The starting design was a nanobody that lay across the helices of its target, the flagellar protein FliJ from Dyadobacter. Every structure and effect described here was predicted, and none was measured.

Target sequence: MSNIHLYRQEYIRLLWVHTQQVSSLSAKVTEQRRALKLQQKRRIQSSGMLLGLVKKAFLKFTYISKLRELNQAFELDQAKLISMQQEELRKLKSSWESKYALIGGPLFQAS

Starting nanobody, numbered sequentially along the chain: EVQLVESGGGLVQAGGSLRLSCVASGISISKYGVAWYRQPPGNERDWVATIILDFTKYADSVKGRFTVSRDNAKNTLYLQMNSLEPEDTATYYCWDHLRRIWGQGTLVTVSS

Predicted complex (target, then binder):
């Protein structure tokens, strides 16, 4: 199997793993948002039918605050994931360029 | 600079078809992995399809109905969407794996 074919296989594998990681993070935050919404529904139900305007506003404010915190945590996690994925790609390219430099030929003629 | 620009979205009846385009500049689609994602109203972006060199893969919800392809001469990625369902309603995005950038999105609305 040629060096270009081996590199293409590792490249495909890595980018497919990266795709799965992005999808998994998105699915996680979607479920977390759904769970938070369900929790809010239960809080309103457990407060009974005699919700005053102040208590109603408080429950809405705390829900919005929790949702903001969740979204901010997701944005941070996404940034960390992207940074890690870019570094993994850099390392893959660097590893193969080192092998090419040792043998003195072009790294990938088809690429 | 690297840019991805999606187009081809619109309103379509259930059972219909659309073809989305993603035109890349500053990057060669033939060398890098590109994916389609979609964002239904009020939700996060869900993965739809990936093309990486010769490798293609599809989400189970679209398998058999959607086909990803590319035209290297036009540096364009396509998503052919057949047998559309109302659940396919979303903003569709191109994603560049190497640069980790999104396009602006194109809206697809599937009415019953």
């Amino acid at each position: 199997m040629s060096n270009i074919h081996l590199y293409r296989q590792e490249y495909i594998r890595l980018l497919w793993v990266h795709t799965q990681q992005v999808s998994s993070l998105s699915a996680k935050v979607t479920e977390q948002r759904r769970a938070l919404k369900l929790q809010q529904k239960r809080r309103i139900q457990s407060s009974g039918m005699l919700l005053g305007l102040v208590k109603k506003a408080f429950l809405k404010f705390t829900y919005i605050s929790k949702l903001r915190e969740l979204n901010q945590a997701f944005e941070l996690d996404q940034a960390k994931l992207i940074s890690m994925q870019q570094e993994e790609l850099r390392k893959l390219k660097s590893s193969w360029e080192s092998k090419y430099a040792l043998i003195g030929g072009p790294l990938f003629q088809a690429s | 600079e690297v840019q991805l620009v999606e187009s081809g979205g619109g309103l379509v009846q259930a059972g219909g078809s659309l073809r989305l385009s993603c035109v890349a500049s500053g990057i060669s689609i033939s060398k890098y992995g590109v994916a389609w994602y979609r964002q239904p109203p009020g939700n996060e972006r869900d993965w739809v399809a990936t093309i990486i060199l010769d490798f293609t893969k599809y989400a189970d919800s679209v398998k058999g109905r959607f086909t990803v392809s590319r035209d290297n001469a036009k540096n364009t990625l396509y998503l052919q969407m057949n047998s559309l369902e109302p659940e396919d309603t979303a903003t569709y995005y191109c994603w560049d794996h190497l640069r980790r950038i999104w396009g602006q999105g194109t809206l697809v609305t599937v009415s019953s």

The binder's CDR2 loop covered a largely hydrophobic patch formed by the target's Tyr11, Ile12, Leu15 and Trp16, and paired with target Arg8 at its edge. CDR3 reached from the target's Leu15, His18 and Thr19 across to its Ile82, Gln85 and Gln86. The framework also took part: binder Trp47 rested on target Trp16 and Thr19, and binder Glu44 formed a salt bridge with target Arg33.

The first variant changed lysine 31 to tryptophan, leucine 53 to glutamate and aspartate 54 to tyrosine. Bearing these edits, the binder was predicted to bind about as strongly as before. Binder Glu53 took over the salt bridge to target Arg8 from position 54, while Trp31 lay against target Arg8 and Leu107 in a shifted pose. Moving the negative charge may have been an even trade, and the starting design was retained.

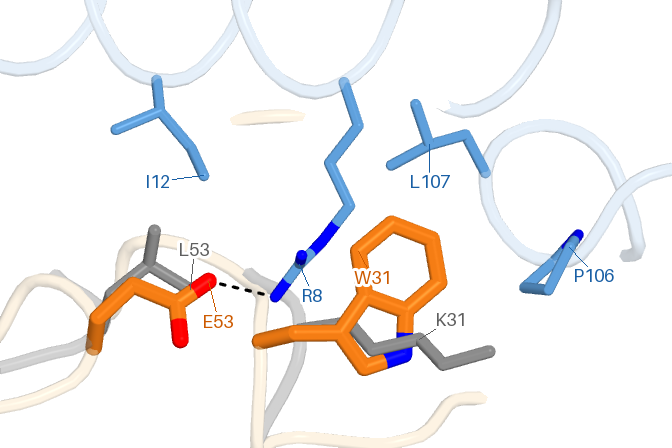
Leucine 53 to glutamate and lysine 31 to tryptophan near target Arg8, Ile12 and Leu107, with the old binder laid onto the new pose (old side chains gray, new ones orange, target residues blue). Each close-up shows one of several predicted models, with close polar atoms joined by dashes; a bond that most other predictions lack is treated as absent in the text.

The next variant changed phenylalanine 55 to isoleucine, lysine 57 to methionine and histidine 97 to phenylalanine. There was reason to expect weaker binding, and no reliable pose emerged. Binder Phe55 and Lys57 had both touched target Trp16, and His97 had hydrogen-bonded to target Thr19. A phenylalanine side chain cannot make that bond, which was one possible cause.

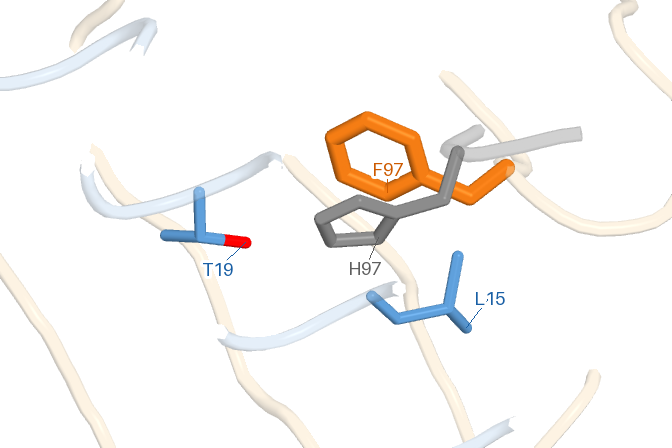
Histidine 97 to phenylalanine beside target Leu15 and Thr19.

With lysine 31 to isoleucine, phenylalanine 55 to serine and arginine 99 to asparagine, computed binding came out about equal to that of the starting design, which stayed in place. The pose shifted, and binder position 31 lost its backbone hydrogen bond to target Tyr11. Ser55 still touched target Trp16 but no longer Ile12. A new salt bridge from binder Asp46 to target Arg33 may have offset these losses.

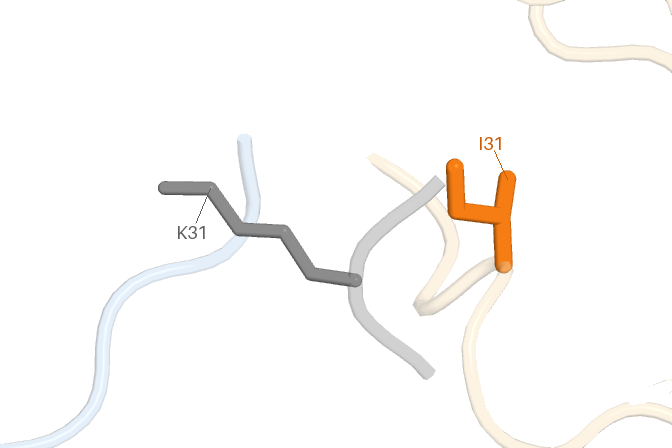
Lysine 31 to isoleucine, with the old binder laid onto the new pose and no target residue near enough to draw.

For phenylalanine 55 to tryptophan, histidine 97 to glycine and leucine 98 to phenylalanine, the model indicated essentially unaltered binding, and the edits were set aside. Binder Trp55 covered target Ile12 and Trp16 as phenylalanine had, while Gly97 and Phe98 made no lasting contact. The histidine thus appeared dispensable in this combination.

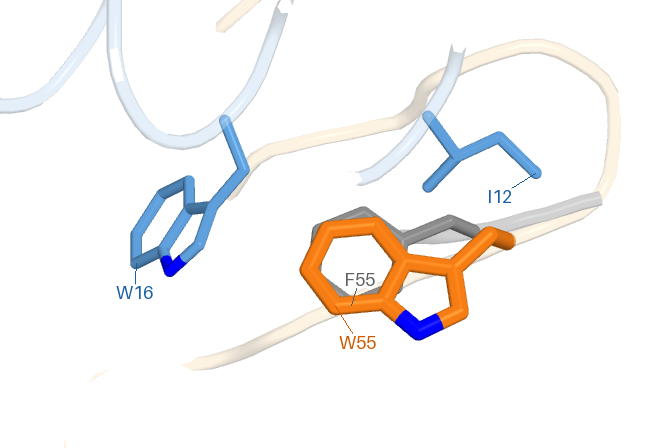
Phenylalanine 55 to tryptophan beside target Ile12 and Trp16.

Bearing threonine 50 to serine, isoleucine 52 to threonine and arginine 100 to asparagine, the binder was predicted to bind less strongly and could not be placed with confidence. Its Ile52 had packed against target Tyr11, Ile12, Leu15 and Trp16, and its Arg100 had hydrogen-bonded to target His18 and Gln85. Smaller, polar side chains probably filled these sites less well.

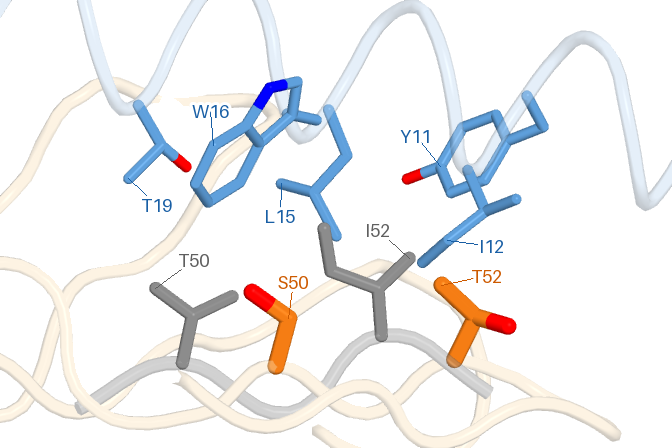
Isoleucine 52 to threonine and threonine 50 to serine, with target Tyr11, Ile12, Leu15, Trp16 and Thr19.

Another variant combined tyrosine 32 to phenylalanine, phenylalanine 55 to aspartate and lysine 57 to tryptophan. Weaker binding was to be expected, and the pose was uncertain. Binder Phe55 had rested on target Ile12 and Trp16. Since a variant with serine there had been tolerated, a charge beside these hydrophobic residues, or the added bulk at binder position 57, seemed a likelier cause than loss of the ring.

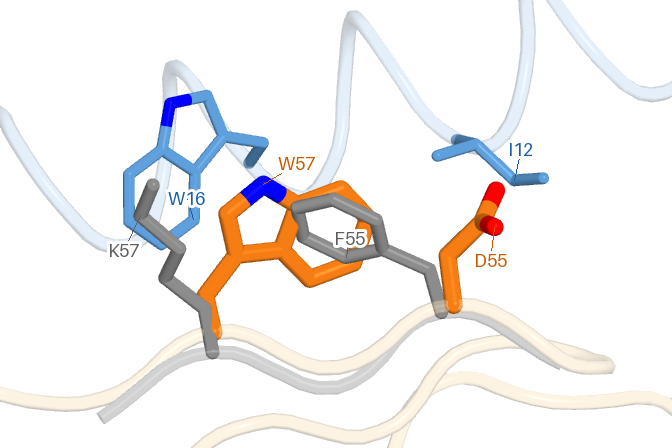
Lysine 57 to tryptophan and phenylalanine 55 to aspartate near target Ile12 and Trp16.

With lysine 31 to valine, isoleucine 52 to valine and leucine 53 to isoleucine, modelled binding came out weaker than for the starting design, without a dependable pose. Binder Ile52 and Leu53 had together covered the target helix from Arg8 to Trp16. Their replacements remained hydrophobic, so side-chain size and branching may have mattered, although the edit at position 31 could also have contributed.

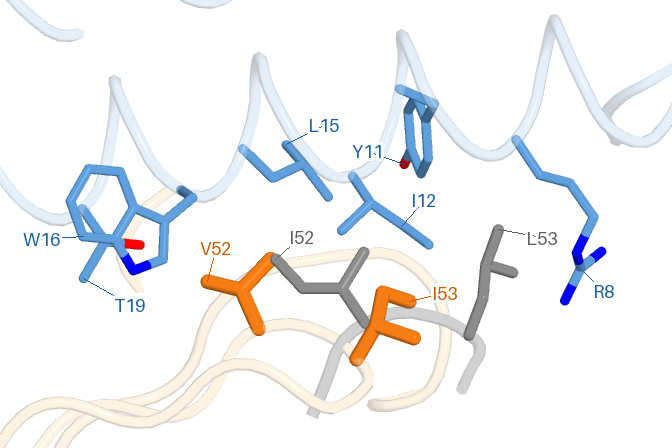
Isoleucine 52 to valine and leucine 53 to isoleucine, with target Arg8, Tyr11, Ile12, Leu15 and Trp16.

For isoleucine 52 to arginine, phenylalanine 55 to glutamine and leucine 98 to glutamate, the model indicated impaired binding and no settled arrangement. Binder Ile52 and Phe55 had both faced the target's hydrophobic patch. Burying charged or polar groups strips them of water, and this surface probably offered little in return.

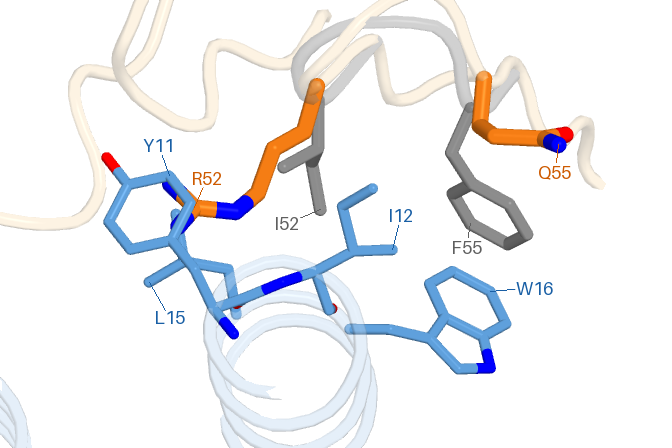
Isoleucine 52 to arginine and phenylalanine 55 to glutamine, laid onto the earlier pose beside target Tyr11, Ile12, Leu15 and Trp16.

Bearing tyrosine 32 to tryptophan alone, the binder was predicted to bind with much the same strength. Its Tyr32 had only grazed target Tyr11, and Trp32 found no steady partner. The larger ring apparently added nothing, and it was not kept.

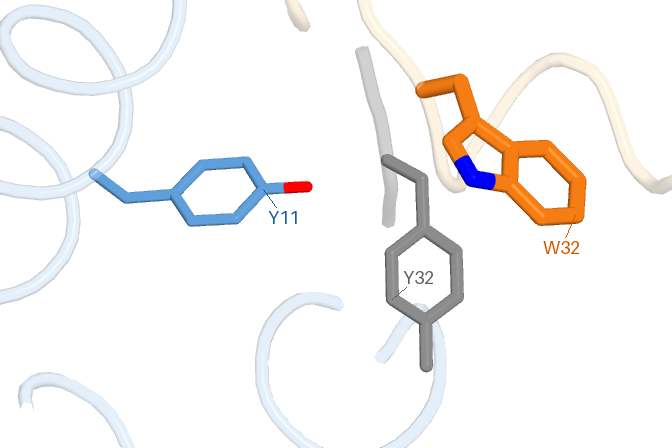
Tyrosine 32 to tryptophan near target Tyr11.

The following variant changed only isoleucine 52 to tyrosine. There was reason to expect far stronger binding, and this became the best design so far. Binder Tyr52 packed against target Tyr11 and Ile12, while Thr50 picked up target Leu15 and the backbone of binder Gly33 gained a hydrogen bond to target Tyr11. Some CDR2 contacts were lost, including the salt bridge from Asp54 to target Arg8. The aromatic ring may have seated the loops more snugly around the target's tyrosine, outweighing those losses.

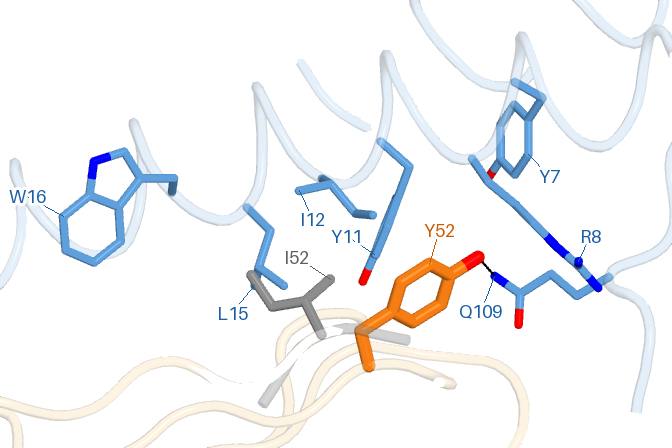
Isoleucine 52 to tyrosine among target Arg8, Tyr11, Ile12, Leu15 and Trp16.

With lysine 31 to glutamine, tyrosine 52 to asparagine and histidine 97 to tyrosine, computed binding came out far weaker than for the best design so far, and the pose became unreliable. The variant removed the newly gained ring. It also replaced binder His97, which by then hydrogen-bonded to target Tyr11 and His18 and packed against target Leu15 and Leu89. Either change could plausibly have disrupted the fit.

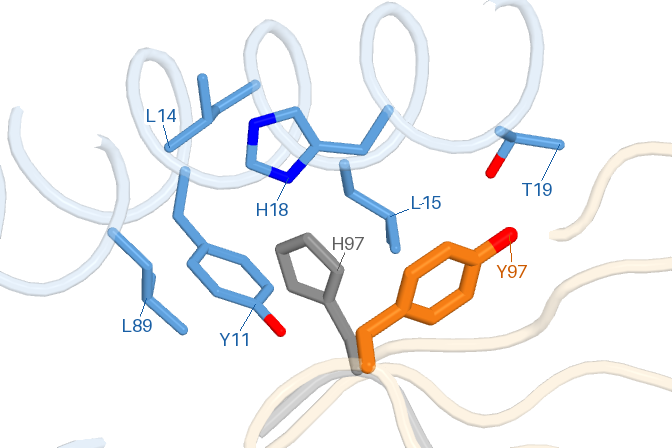
Histidine 97 to tyrosine, laid onto the earlier pose among target Tyr11, Leu15, His18 and Leu89.

For lysine 31 to isoleucine alone, the model indicated greatly impaired binding, with no trustworthy placement. Binder Lys31 had merely brushed target Gln109, so the contacts did not explain the result. The same edit had been tolerated alongside others in the starting design, which suggested that its effect depended on the surrounding sequence.

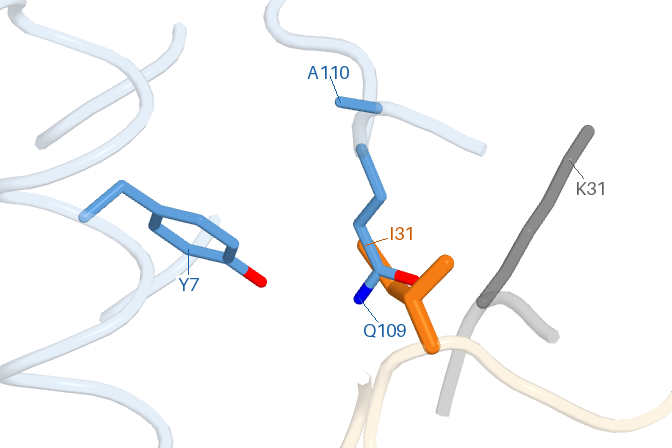
Lysine 31 to isoleucine, laid onto the earlier pose near target Tyr7, Gln109 and Ala110.

Bearing leucine 53 to glutamate, arginine 99 to asparagine and arginine 100 to phenylalanine, the binder was predicted to bind more strongly, and all three edits were carried forward. Its Glu53 replaced simple packing against target Arg8 with a salt bridge, and its Asp54 paired with that arginine again. Binder Phe100 gave up arginine's hydrogen bonds but lay against target Gln85, Gln86 and Leu89, while position 99 stayed peripheral. Both charge pairing and nonpolar packing may have helped, but their shares could not be separated.

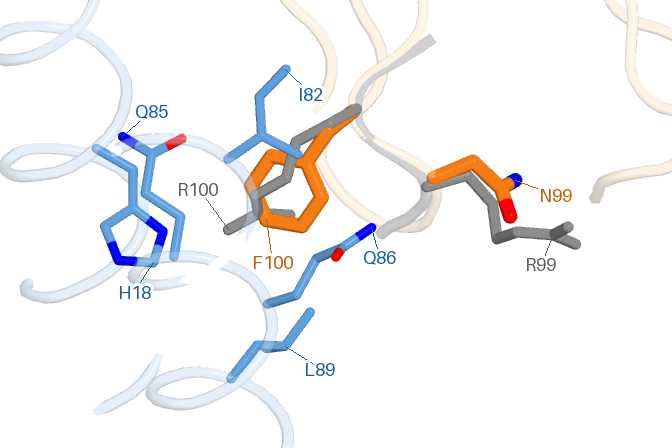
Arginine 100 to phenylalanine and arginine 99 to asparagine, with target His18, Ile82, Gln85, Gln86 and Leu89.

Next came tyrosine 32 to tryptophan, glycine 33 to leucine and glutamate 53 to aspartate. There was reason to expect far weaker binding, and no clear pose was found. Binder Gly33 had hydrogen-bonded to target Tyr11 through its backbone, a close approach that leucine might obstruct. Aspartate, being shorter than glutamate, might also have reached target Arg8 less easily.

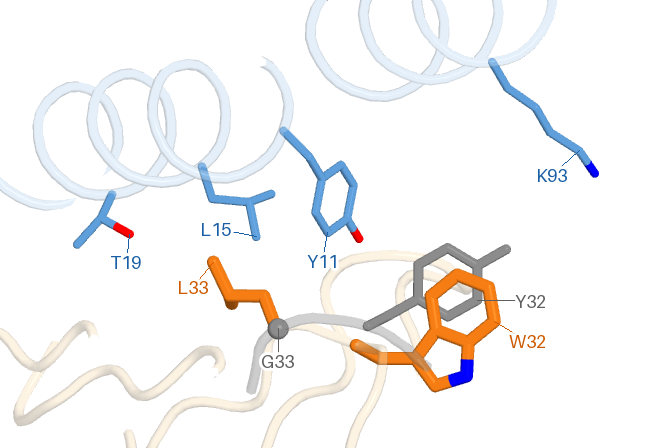
Glycine 33 to leucine and tyrosine 32 to tryptophan near target Tyr11, Leu15, Thr19 and Lys93.

With tyrosine 52 to methionine, tryptophan 95 to phenylalanine and phenylalanine 100 to arginine, modelled binding came out far weaker than for the best design so far, leaving the placement in doubt. Binder Tyr52 had covered target Tyr11, Ile12 and Leu15, Trp95 had touched target Thr19, and Phe100 had reached target Leu89. Each edit removed or shrank an aromatic surface, so lost packing was a reasonable explanation.

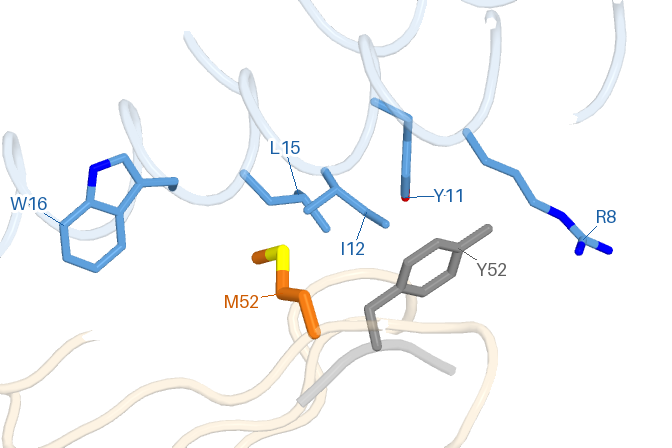
Tyrosine 52 to methionine among target Arg8, Tyr11, Ile12, Leu15 and Trp16.

For tyrosine 32 to serine, valine 34 to leucine and leucine 98 to aspartate, the model indicated improved binding, and the edits were kept. Binder Leu98 had only skimmed target Leu89 and Lys93, whereas Asp98 formed a salt bridge with that lysine, hydrogen-bonded to target Tyr11 and packed against the leucine. Binder Ser32 scarcely met the target and Leu34 made no steady contact, while framework Tyr37 and Arg45 lost contacts. The aspartate was the most evident contributor, although the other edits may have helped by reshaping CDR1.

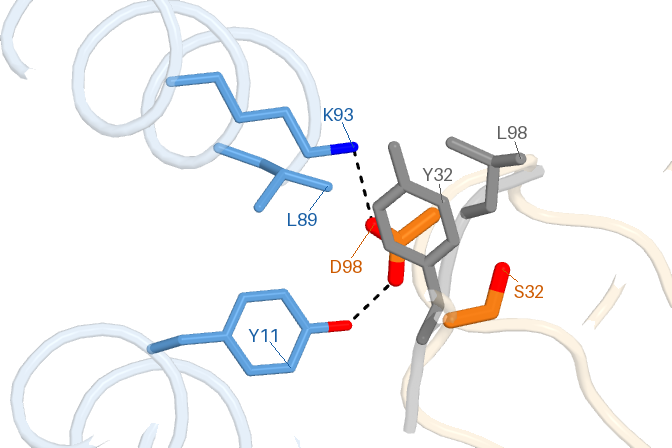
Leucine 98 to aspartate and tyrosine 32 to serine, with target Tyr11, Leu89 and Lys93.

This variant was the best overall, with a confidently modelled interface and far stronger predicted binding than the starting design. It carried Ser32, Leu34, Tyr52, Glu53, Asp98, Asn99 and Phe100.

Final sequence: EVQLVESGGGLVQAGGSLRLSCVASGISISKSGLAWYRQPPGNERDWVATIYEDFTKYADSVKGRFTVSRDNAKNTLYLQMNSLEPEDTATYYCWDHDNFIWGQGTLVTVSS

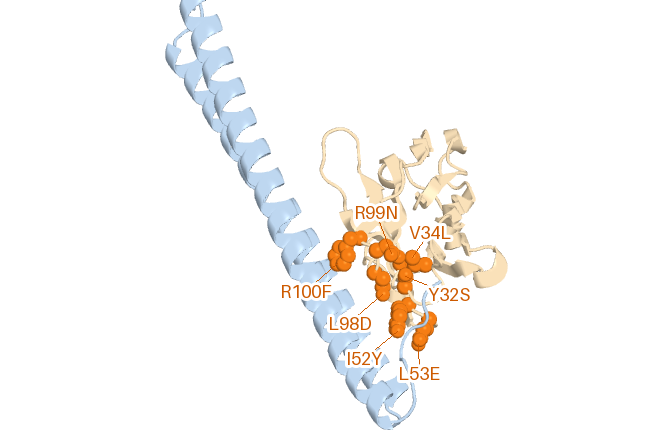
The final complex, with the target in pale blue, the binder in pale orange and side chains that differ from the start as orange spheres.

The predictions favored a binder that surrounded the target's Tyr11 and covered the hydrophobic surface beside it. Tyrosine at binder position 52 had the clearest support, as the only gain traced to a single edit. Around it, the favored design kept a small glycine at 33, a hydrogen-bonding histidine at 97 and the framework contacts of Trp47 and Glu44. Combined edits supported phenylalanine at 100 against target Leu89 and its neighbors, with acidic side chains at 53 and 54 facing target Arg8 and at 98 facing target Lys93.

The predictions disfavored variants with small, flexible or charged replacements at binder position 52, bulk at 33 or aspartate at 55, although each of these came with other edits. Once Tyr52 was present, they also favored keeping the binder's Lys31 over isoleucine, despite its slight contact with the target.